# Antibody side chains at a mixed polar and nonpolar site on a DUF2007 protein

An antibody against this site must cover exposed leucines while accommodating the carboxylates, amides and lysines around them, groups that are costly to strip of water unless they find partners. The target is a DUF2007 domain-containing protein from Chitinophagaceae, and the binder is an antibody Fv.

Target: MKTSFSPEIITAVKNELAQLDLSTIEVDGVDMLPSQCYHFGLEPAHVLFNTNCPDTLKEKVESILSKYTQDDESSSQ

Starting design: VH: QVQLQQSRAELARPGASVKMSCKASGYTFTKYIMQWVKQRPGQALEWIGYIFPFNGEIKNNQKFKDKATLTADKSSSTAYMQLSSLTSDDSAVYYCARTDGEEVYWGQGTTLTVSS VL: DIVLTQSPAILSVTPGDSVSLSCRASQSVFKNLHWYQQRSHESPRLLITYGTTLQSGIPSRFSGNGSGTDFTLNINSVETEDFGMYFCQQLDDTPWTFGGGTKLEIK

Co-folded model of the target and the binder:
């Protein structure tokens, strides 16, 4: 991806990511919010995961982001 | 199995306060938010707000900010909503509901009647 | 606040008919919209999440479509247990508002 997300897409991604924080996850015996395990960055749109982030959470976050960053999704919808 | 057991029906006078409960079982109480919803007879549902027992976070609908106070007791796995300065407009069924955005589990509702 | 407008307010049908219920948002909620059924004197029952995802235990005659501002709940071949109220709720921005409802009643 060569450009920033539109404001509308940024809002959509943030709103979907915020839904994950309606419940906690357990990381190394500690309960925490999913958003404590990653950072959502722009230009290009990407996510940086903390070292101990569970694989199931990584998959969820990447799935959310991929809805809005792939040419196939935007062209086929 | 997830179960939300709400307190019994309440009858109150205008100007009073009531405190309703929602006791959770079948899951870890602190891991999910608990939301509260109002429904007057024959009317739509109104979202009041939620409390997250994990960290005590509260989100309120501004319409209910001065009407409803949300609390949670981790030791009894019970969420509470206190309604203050009651009027006839507060007569409704009130629901608690647990959600993670993908699933929603509802309590059976508590009926509040406010009459002189 | 995001306003959800449901139409029609009342929908009278005969069992076996197929129907569509509309929910229109005052601004885009993307796919952050849920559908509920509420029978008389019961708690709401979740049917559809995120505009299109059918919940476990809900009959396949229910389906949802739409995104953005225009959403539809479809019921193919209405059965007698389907009569009651249907509400939409958006979860895009707090307060997580509900629509006014559509009453599905027997003609």

All structures are predicted, and every effect comes from comparing computed interfaces rather than from measurement. HC and LC mark the antibody's heavy and light chains, and unprefixed residues belong to the target. Numbering is sequential along each chain.

## LC serine 28 to valine

For this variant, the predicted strength of binding persists. LC Ser28 in CDR-L1 only grazes Glu8, and valine finds no lasting partner, suggesting a peripheral position. The starting design remains the current lead.

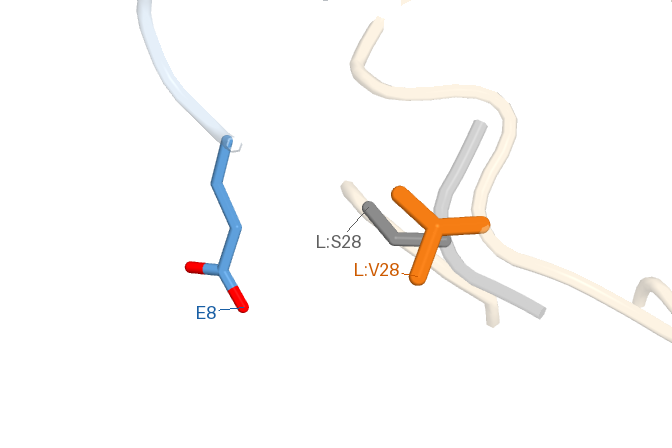
LC serine 28 to valine near Glu8, with the old side chain gray, the new one orange and target residues blue. Dashes in these pictures mark polar contacts in a single prediction; the text follows the consensus of the predictions, so the two can differ.

## LC phenylalanine 30 to arginine

With arginine here, modelled binding weakens sharply. LC Phe30 in CDR-L1 lies against the helical residues Glu8, Thr11 and Ala12. A flexible cation may replace that flat nonpolar surface poorly, even beside a glutamate, but the variant cannot be placed reliably, so the explanation is tentative.

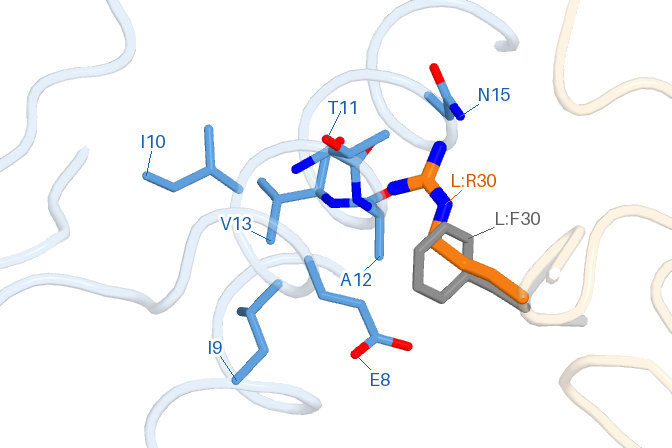
LC phenylalanine 30 to arginine, laid onto the earlier design's pose, near Glu8, Thr11 and Ala12.

## HC tyrosine 32 to phenylalanine and HC glycine 101 to aspartate

This variant is predicted to bind more strongly. Either ring at HC position 32 in CDR-H1 rests on Ser23. In CDR-H3, HC Gly101 scarcely reaches Gln19 and Leu22, whereas aspartate lies against Gln19 and Leu20 and forms a salt bridge with Lys60.

Bridges also appear from HC Glu102 to Lys60 and from HC Lys31 to Glu26, suggesting better charge matching. Both edits enter the current lead.

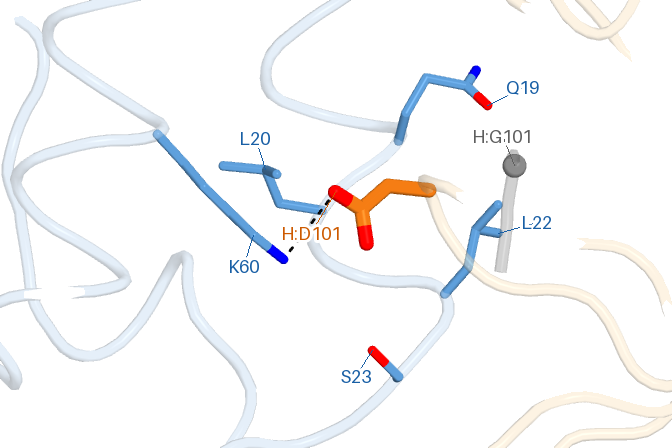
HC glycine 101 to aspartate near Gln19, Leu20 and Lys60.

## HC phenylalanine 32 to tyrosine

This reversal is predicted to be a wash. The ring meets Ser23 with or without its hydroxyl, which points to HC Asp101 as the source of the preceding gain. The current lead keeps phenylalanine.

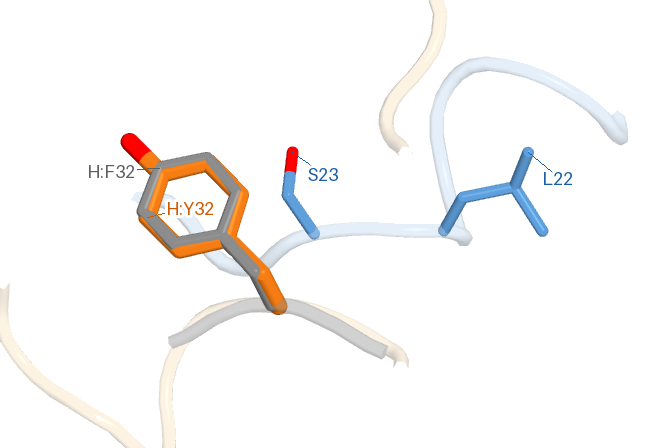
HC phenylalanine 32 to tyrosine beside Leu22 and Ser23.

## HC phenylalanine 54 to arginine

In this variant, predicted recognition of the target is poorer than in the current lead. HC Phe54 in CDR-H2 covers Thr24, Asp31 and Leu33. Arginine retains only Leu33 and forms no ion pair with Asp31, while HC Lys31 loses its bridge to Glu26. Ring packing seems more useful here than added charge.

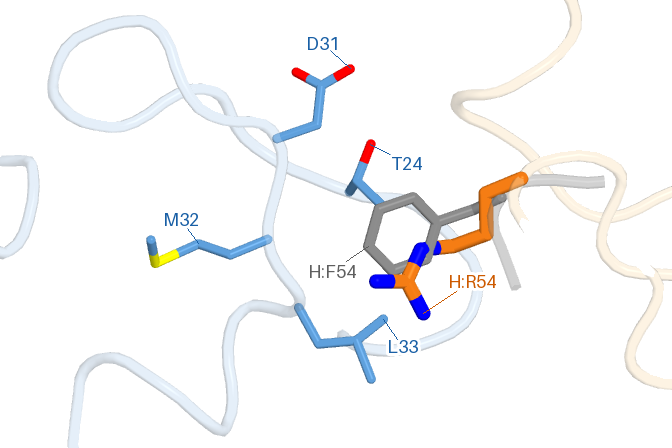
HC phenylalanine 54 to arginine among Thr24, Asp31, Met32 and Leu33.

## HC aspartate 100 to alanine and HC glutamate 102 to asparagine

For this CDR-H3 variant, the computed strength of binding shrinks. HC Asp100 only brushes Leu22 and Ser23, and alanine brushes Leu22 alone. Neutral asparagine gives up the bridge from HC Glu102 to Lys60, and HC Lys31 loses its bridges to Glu26 and Asp31. Lost ion pairs plausibly explain the decline, although the edits' shares are not separated.

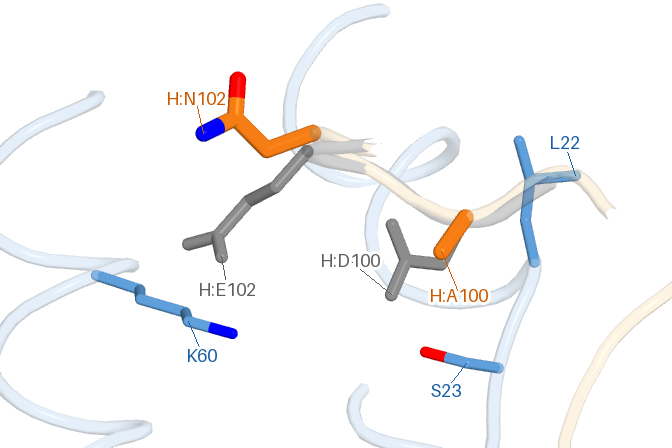
HC aspartate 100 to alanine and HC glutamate 102 to asparagine, with Leu22, Ser23 and Lys60.

## LC tyrosine 50 to serine

With serine here, predicted binding improves. LC Tyr50 in CDR-L2 hydrogen-bonds to Gln19 in the starting design but only skims it in the current lead, and serine has no stable contact.

The gain appears indirect: HC Phe54 reaches Met32, LC Phe30 reaches Asn15, and LC Asn32 hydrogen-bonds to Asn15. The neighbouring loops may settle differently in this setting. Serine is carried forward.

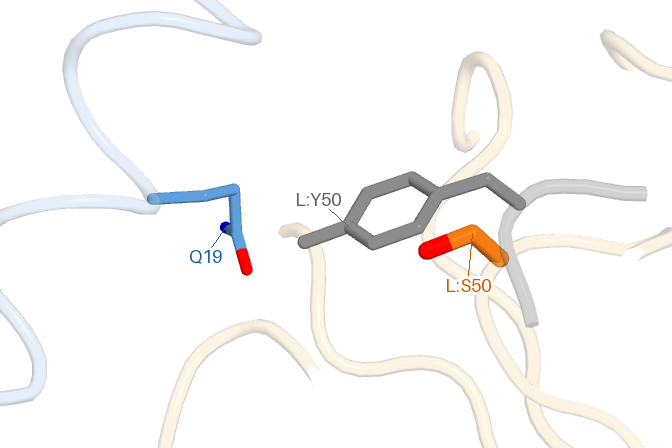
LC tyrosine 50 to serine near Gln19.

## HC lysine 31 to glutamate and HC aspartate 101 to threonine

This variant is predicted to bind far less strongly. HC Lys31 in CDR-H1 pairs with Glu26 and Asp31 and shares a backbone hydrogen bond with Thr24, while HC Asp101 lies against Gln19 and Leu20. Glutamate would be expected to repel the target's carboxylates. However, the modelled arrangement is unreliable, and threonine may also contribute.

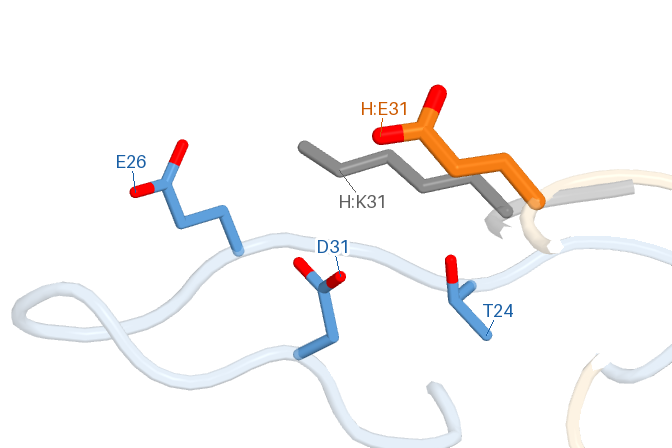
HC lysine 31 to glutamate with Thr24, Glu26 and Asp31.

## HC aspartate 100 to serine

This edit is expected to be neutral. Both side chains make only glancing contact with Leu22 and Ser23, so the charge seems dispensable. The current lead retains aspartate.

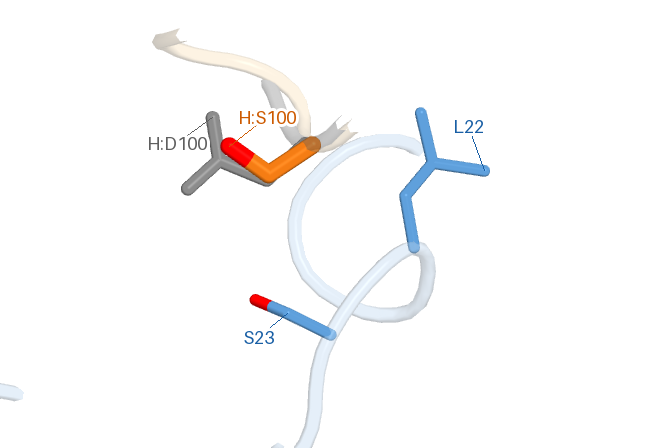
HC aspartate 100 to serine beside Leu22 and Ser23.

## HC threonine 30 to proline and HC phenylalanine 52 to leucine

In this variant, modelled recognition is far poorer than in the current lead. HC Thr30 hardly meets Asp31, but HC Phe52 in CDR-H2 spans Leu22, Ser23, Thr24 and Leu33. Leucine may cover that patch incompletely, and proline may distort CDR-H1. Neither edit is tested alone, and the variant yields no trustworthy binding geometry.

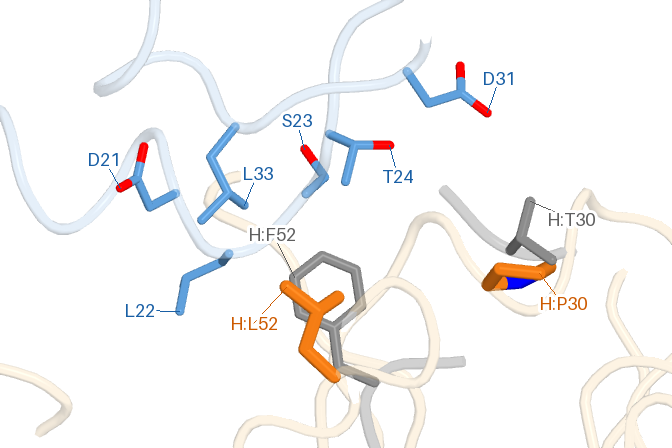
HC phenylalanine 52 to leucine and HC threonine 30 to proline near Leu22, Thr24, Asp31 and Leu33.

## HC isoleucine 33 to leucine and LC leucine 91 to isoleucine

For this variant, the expected strength of binding falls. HC Leu33 still touches Leu22 but lacks the backbone hydrogen bond that isoleucine makes to it. In CDR-L3, LC Ile91 preserves the backbone bond to Gln19, and HC Asp100 gains packing against Leu22. The missing bond is a plausible cause, although either change in branching could matter.

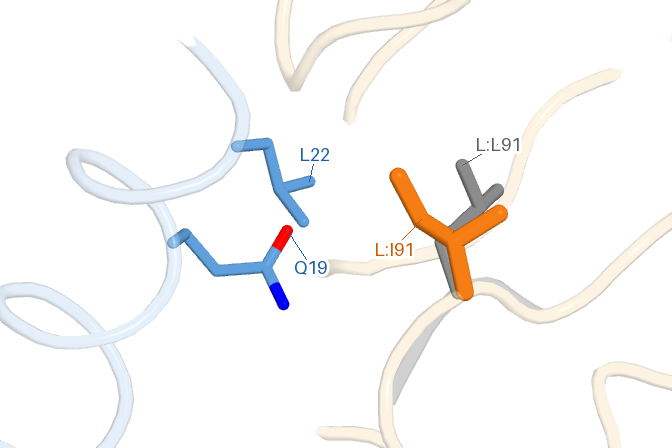
LC leucine 91 to isoleucine near Gln19 and Leu22.

## HC aspartate 100 to serine and LC leucine 91 to arginine

With these edits, computed binding improves. HC Ser100 still only grazes Leu22 and Ser23, and LC Arg91 keeps the backbone bond to Gln19. HC Tyr50 now meets Leu22, while LC Phe30 releases Asn15 and LC Asn32 releases Asn15 and Gln19.

Because serine alone is neutral, arginine probably supplies the gain, though these contacts do not clearly explain it. Both edits join the current lead.

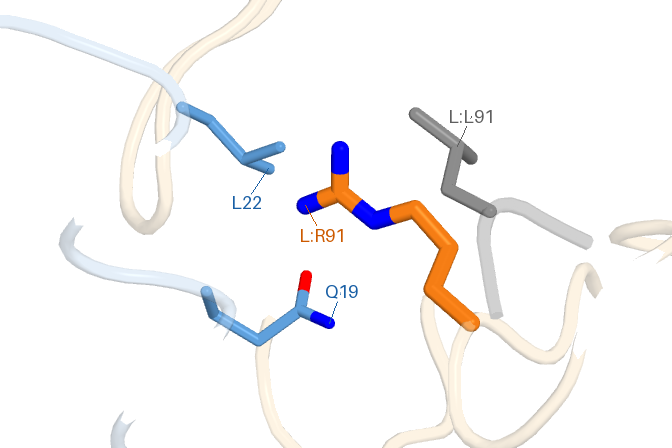
LC leucine 91 to arginine near Gln19 and Leu22.

## HC phenylalanine 52 to tryptophan and LC arginine 91 to lysine

This variant is expected to bind much less strongly. Tryptophan keeps the partners of HC Phe52 and adds Asp21, and lysine preserves the backbone bond to Gln19. However, HC Lys31 and HC Phe54 lose their interactions with Asp31, and HC Tyr50 leaves Leu22. The larger ring may displace its neighbours, but an effect of lysine cannot be excluded.

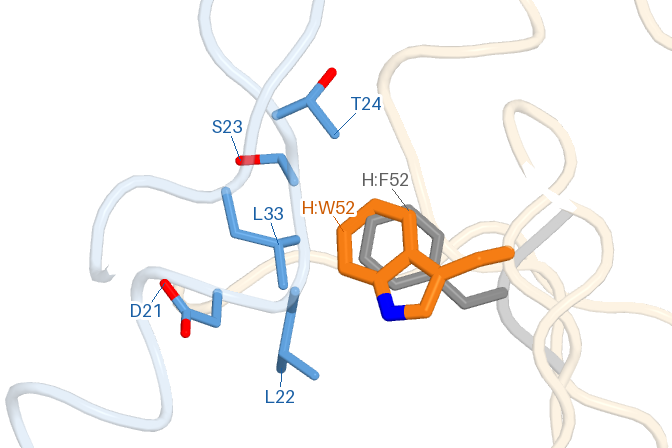
HC phenylalanine 52 to tryptophan with Asp21, Leu22, Ser23, Thr24 and Leu33.

## LC serine 50 to tyrosine

Restoring tyrosine is predicted to be an improvement. LC Ser50 merely skims Lys67, whereas the ring lies against Glu16, and LC Arg91 gains a further hydrogen bond to Gln19. Serine is preferred when LC position 91 is leucine, so the reversed preference may reflect cooperation with arginine. Tyrosine is carried forward.

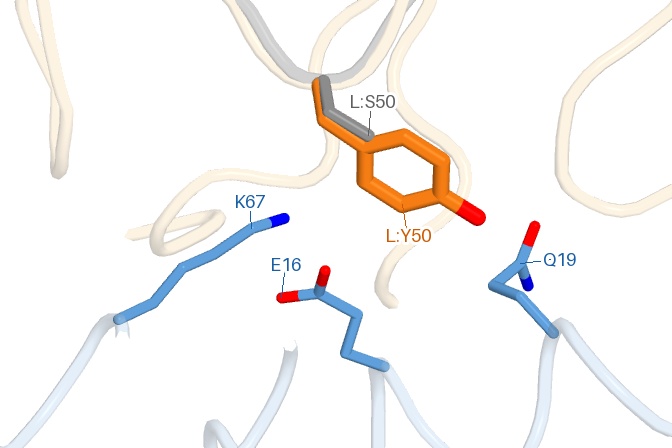
LC serine 50 to tyrosine among Glu16, Gln19 and Lys67.

## HC phenylalanine 52 to valine and LC tyrosine 50 to tryptophan

In this variant, predicted recognition is much poorer than in the current lead. Valine has no stable contact with the patch that HC Phe52 covers, while LC Trp50 meets Gln19 as well as Glu16. Elsewhere, HC Lys31 loses Glu26, HC Asp101 loses Leu20 and LC Phe30 loses Thr11. Valine seems too short, although the bulkier tryptophan may share responsibility.

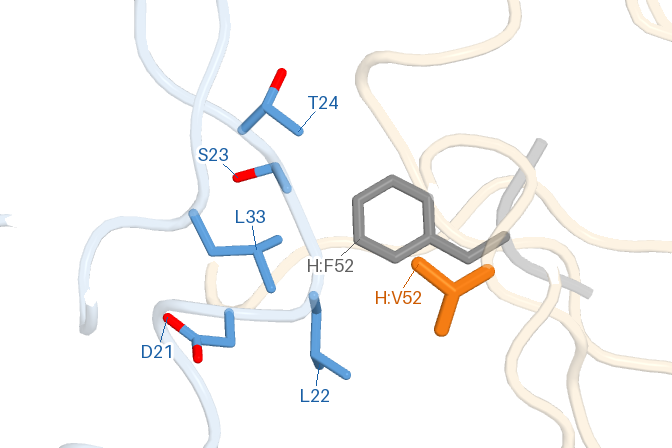
HC phenylalanine 52 to valine near Leu22, Ser23, Thr24 and Leu33.

## The final design and what the target favors

The best design carries HC tyrosine 32 to phenylalanine, HC aspartate 100 to serine, HC glycine 101 to aspartate and LC leucine 91 to arginine. It is predicted to bind far better than the starting design, and its interface is modelled with confidence.

Final design: VH: QVQLQQSRAELARPGASVKMSCKASGYTFTKFIMQWVKQRPGQALEWIGYIFPFNGEIKNNQKFKDKATLTADKSSSTAYMQLSSLTSDDSAVYYCARTSDEEVYWGQGTTLTVSS VL: DIVLTQSPAILSVTPGDSVSLSCRASQSVFKNLHWYQQRSHESPRLLITYGTTLQSGIPSRFSGNGSGTDFTLNINSVETEDFGMYFCQQRDDTPWTFGGGTKLEIK

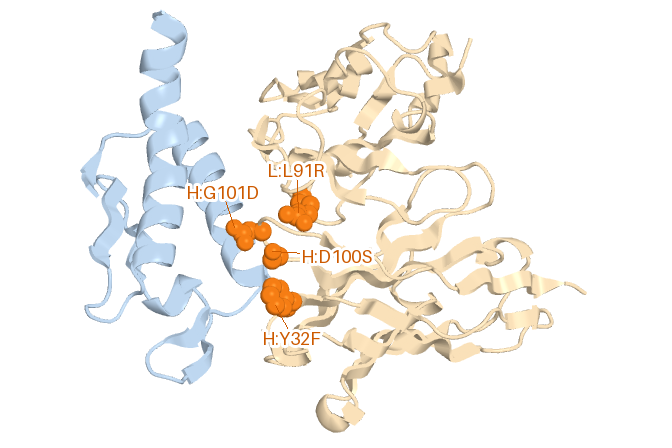
The final complex, with the target pale blue, the binder pale orange and side chains that differ from the start as orange spheres.

The predictions favor phenylalanine at HC positions 52 and 54, over the patch around Thr24 and Leu33, and at LC position 30, against the helix. HC Ile33, HC Tyr50 and LC Trp96 gather around Leu22.

Around this packing, they favor complementary charges: HC Lys31 facing Glu26 and Asp31, and HC Asp101 and HC Glu102 facing Lys60. Near Gln19 and Glu16 they prefer LC Arg91 together with LC Tyr50, whose value depends on its setting. LC position 28 and HC positions 32 and 100 tolerate the single edits tried.

The predictions disfavor arginine in place of LC Phe30 or HC Phe54, despite nearby acids. On the less direct evidence of paired edits, they also argue against resizing HC Phe52, altering the branching of HC Ile33, reversing the charge of HC Lys31 and neutralizing the acids that face Lys60.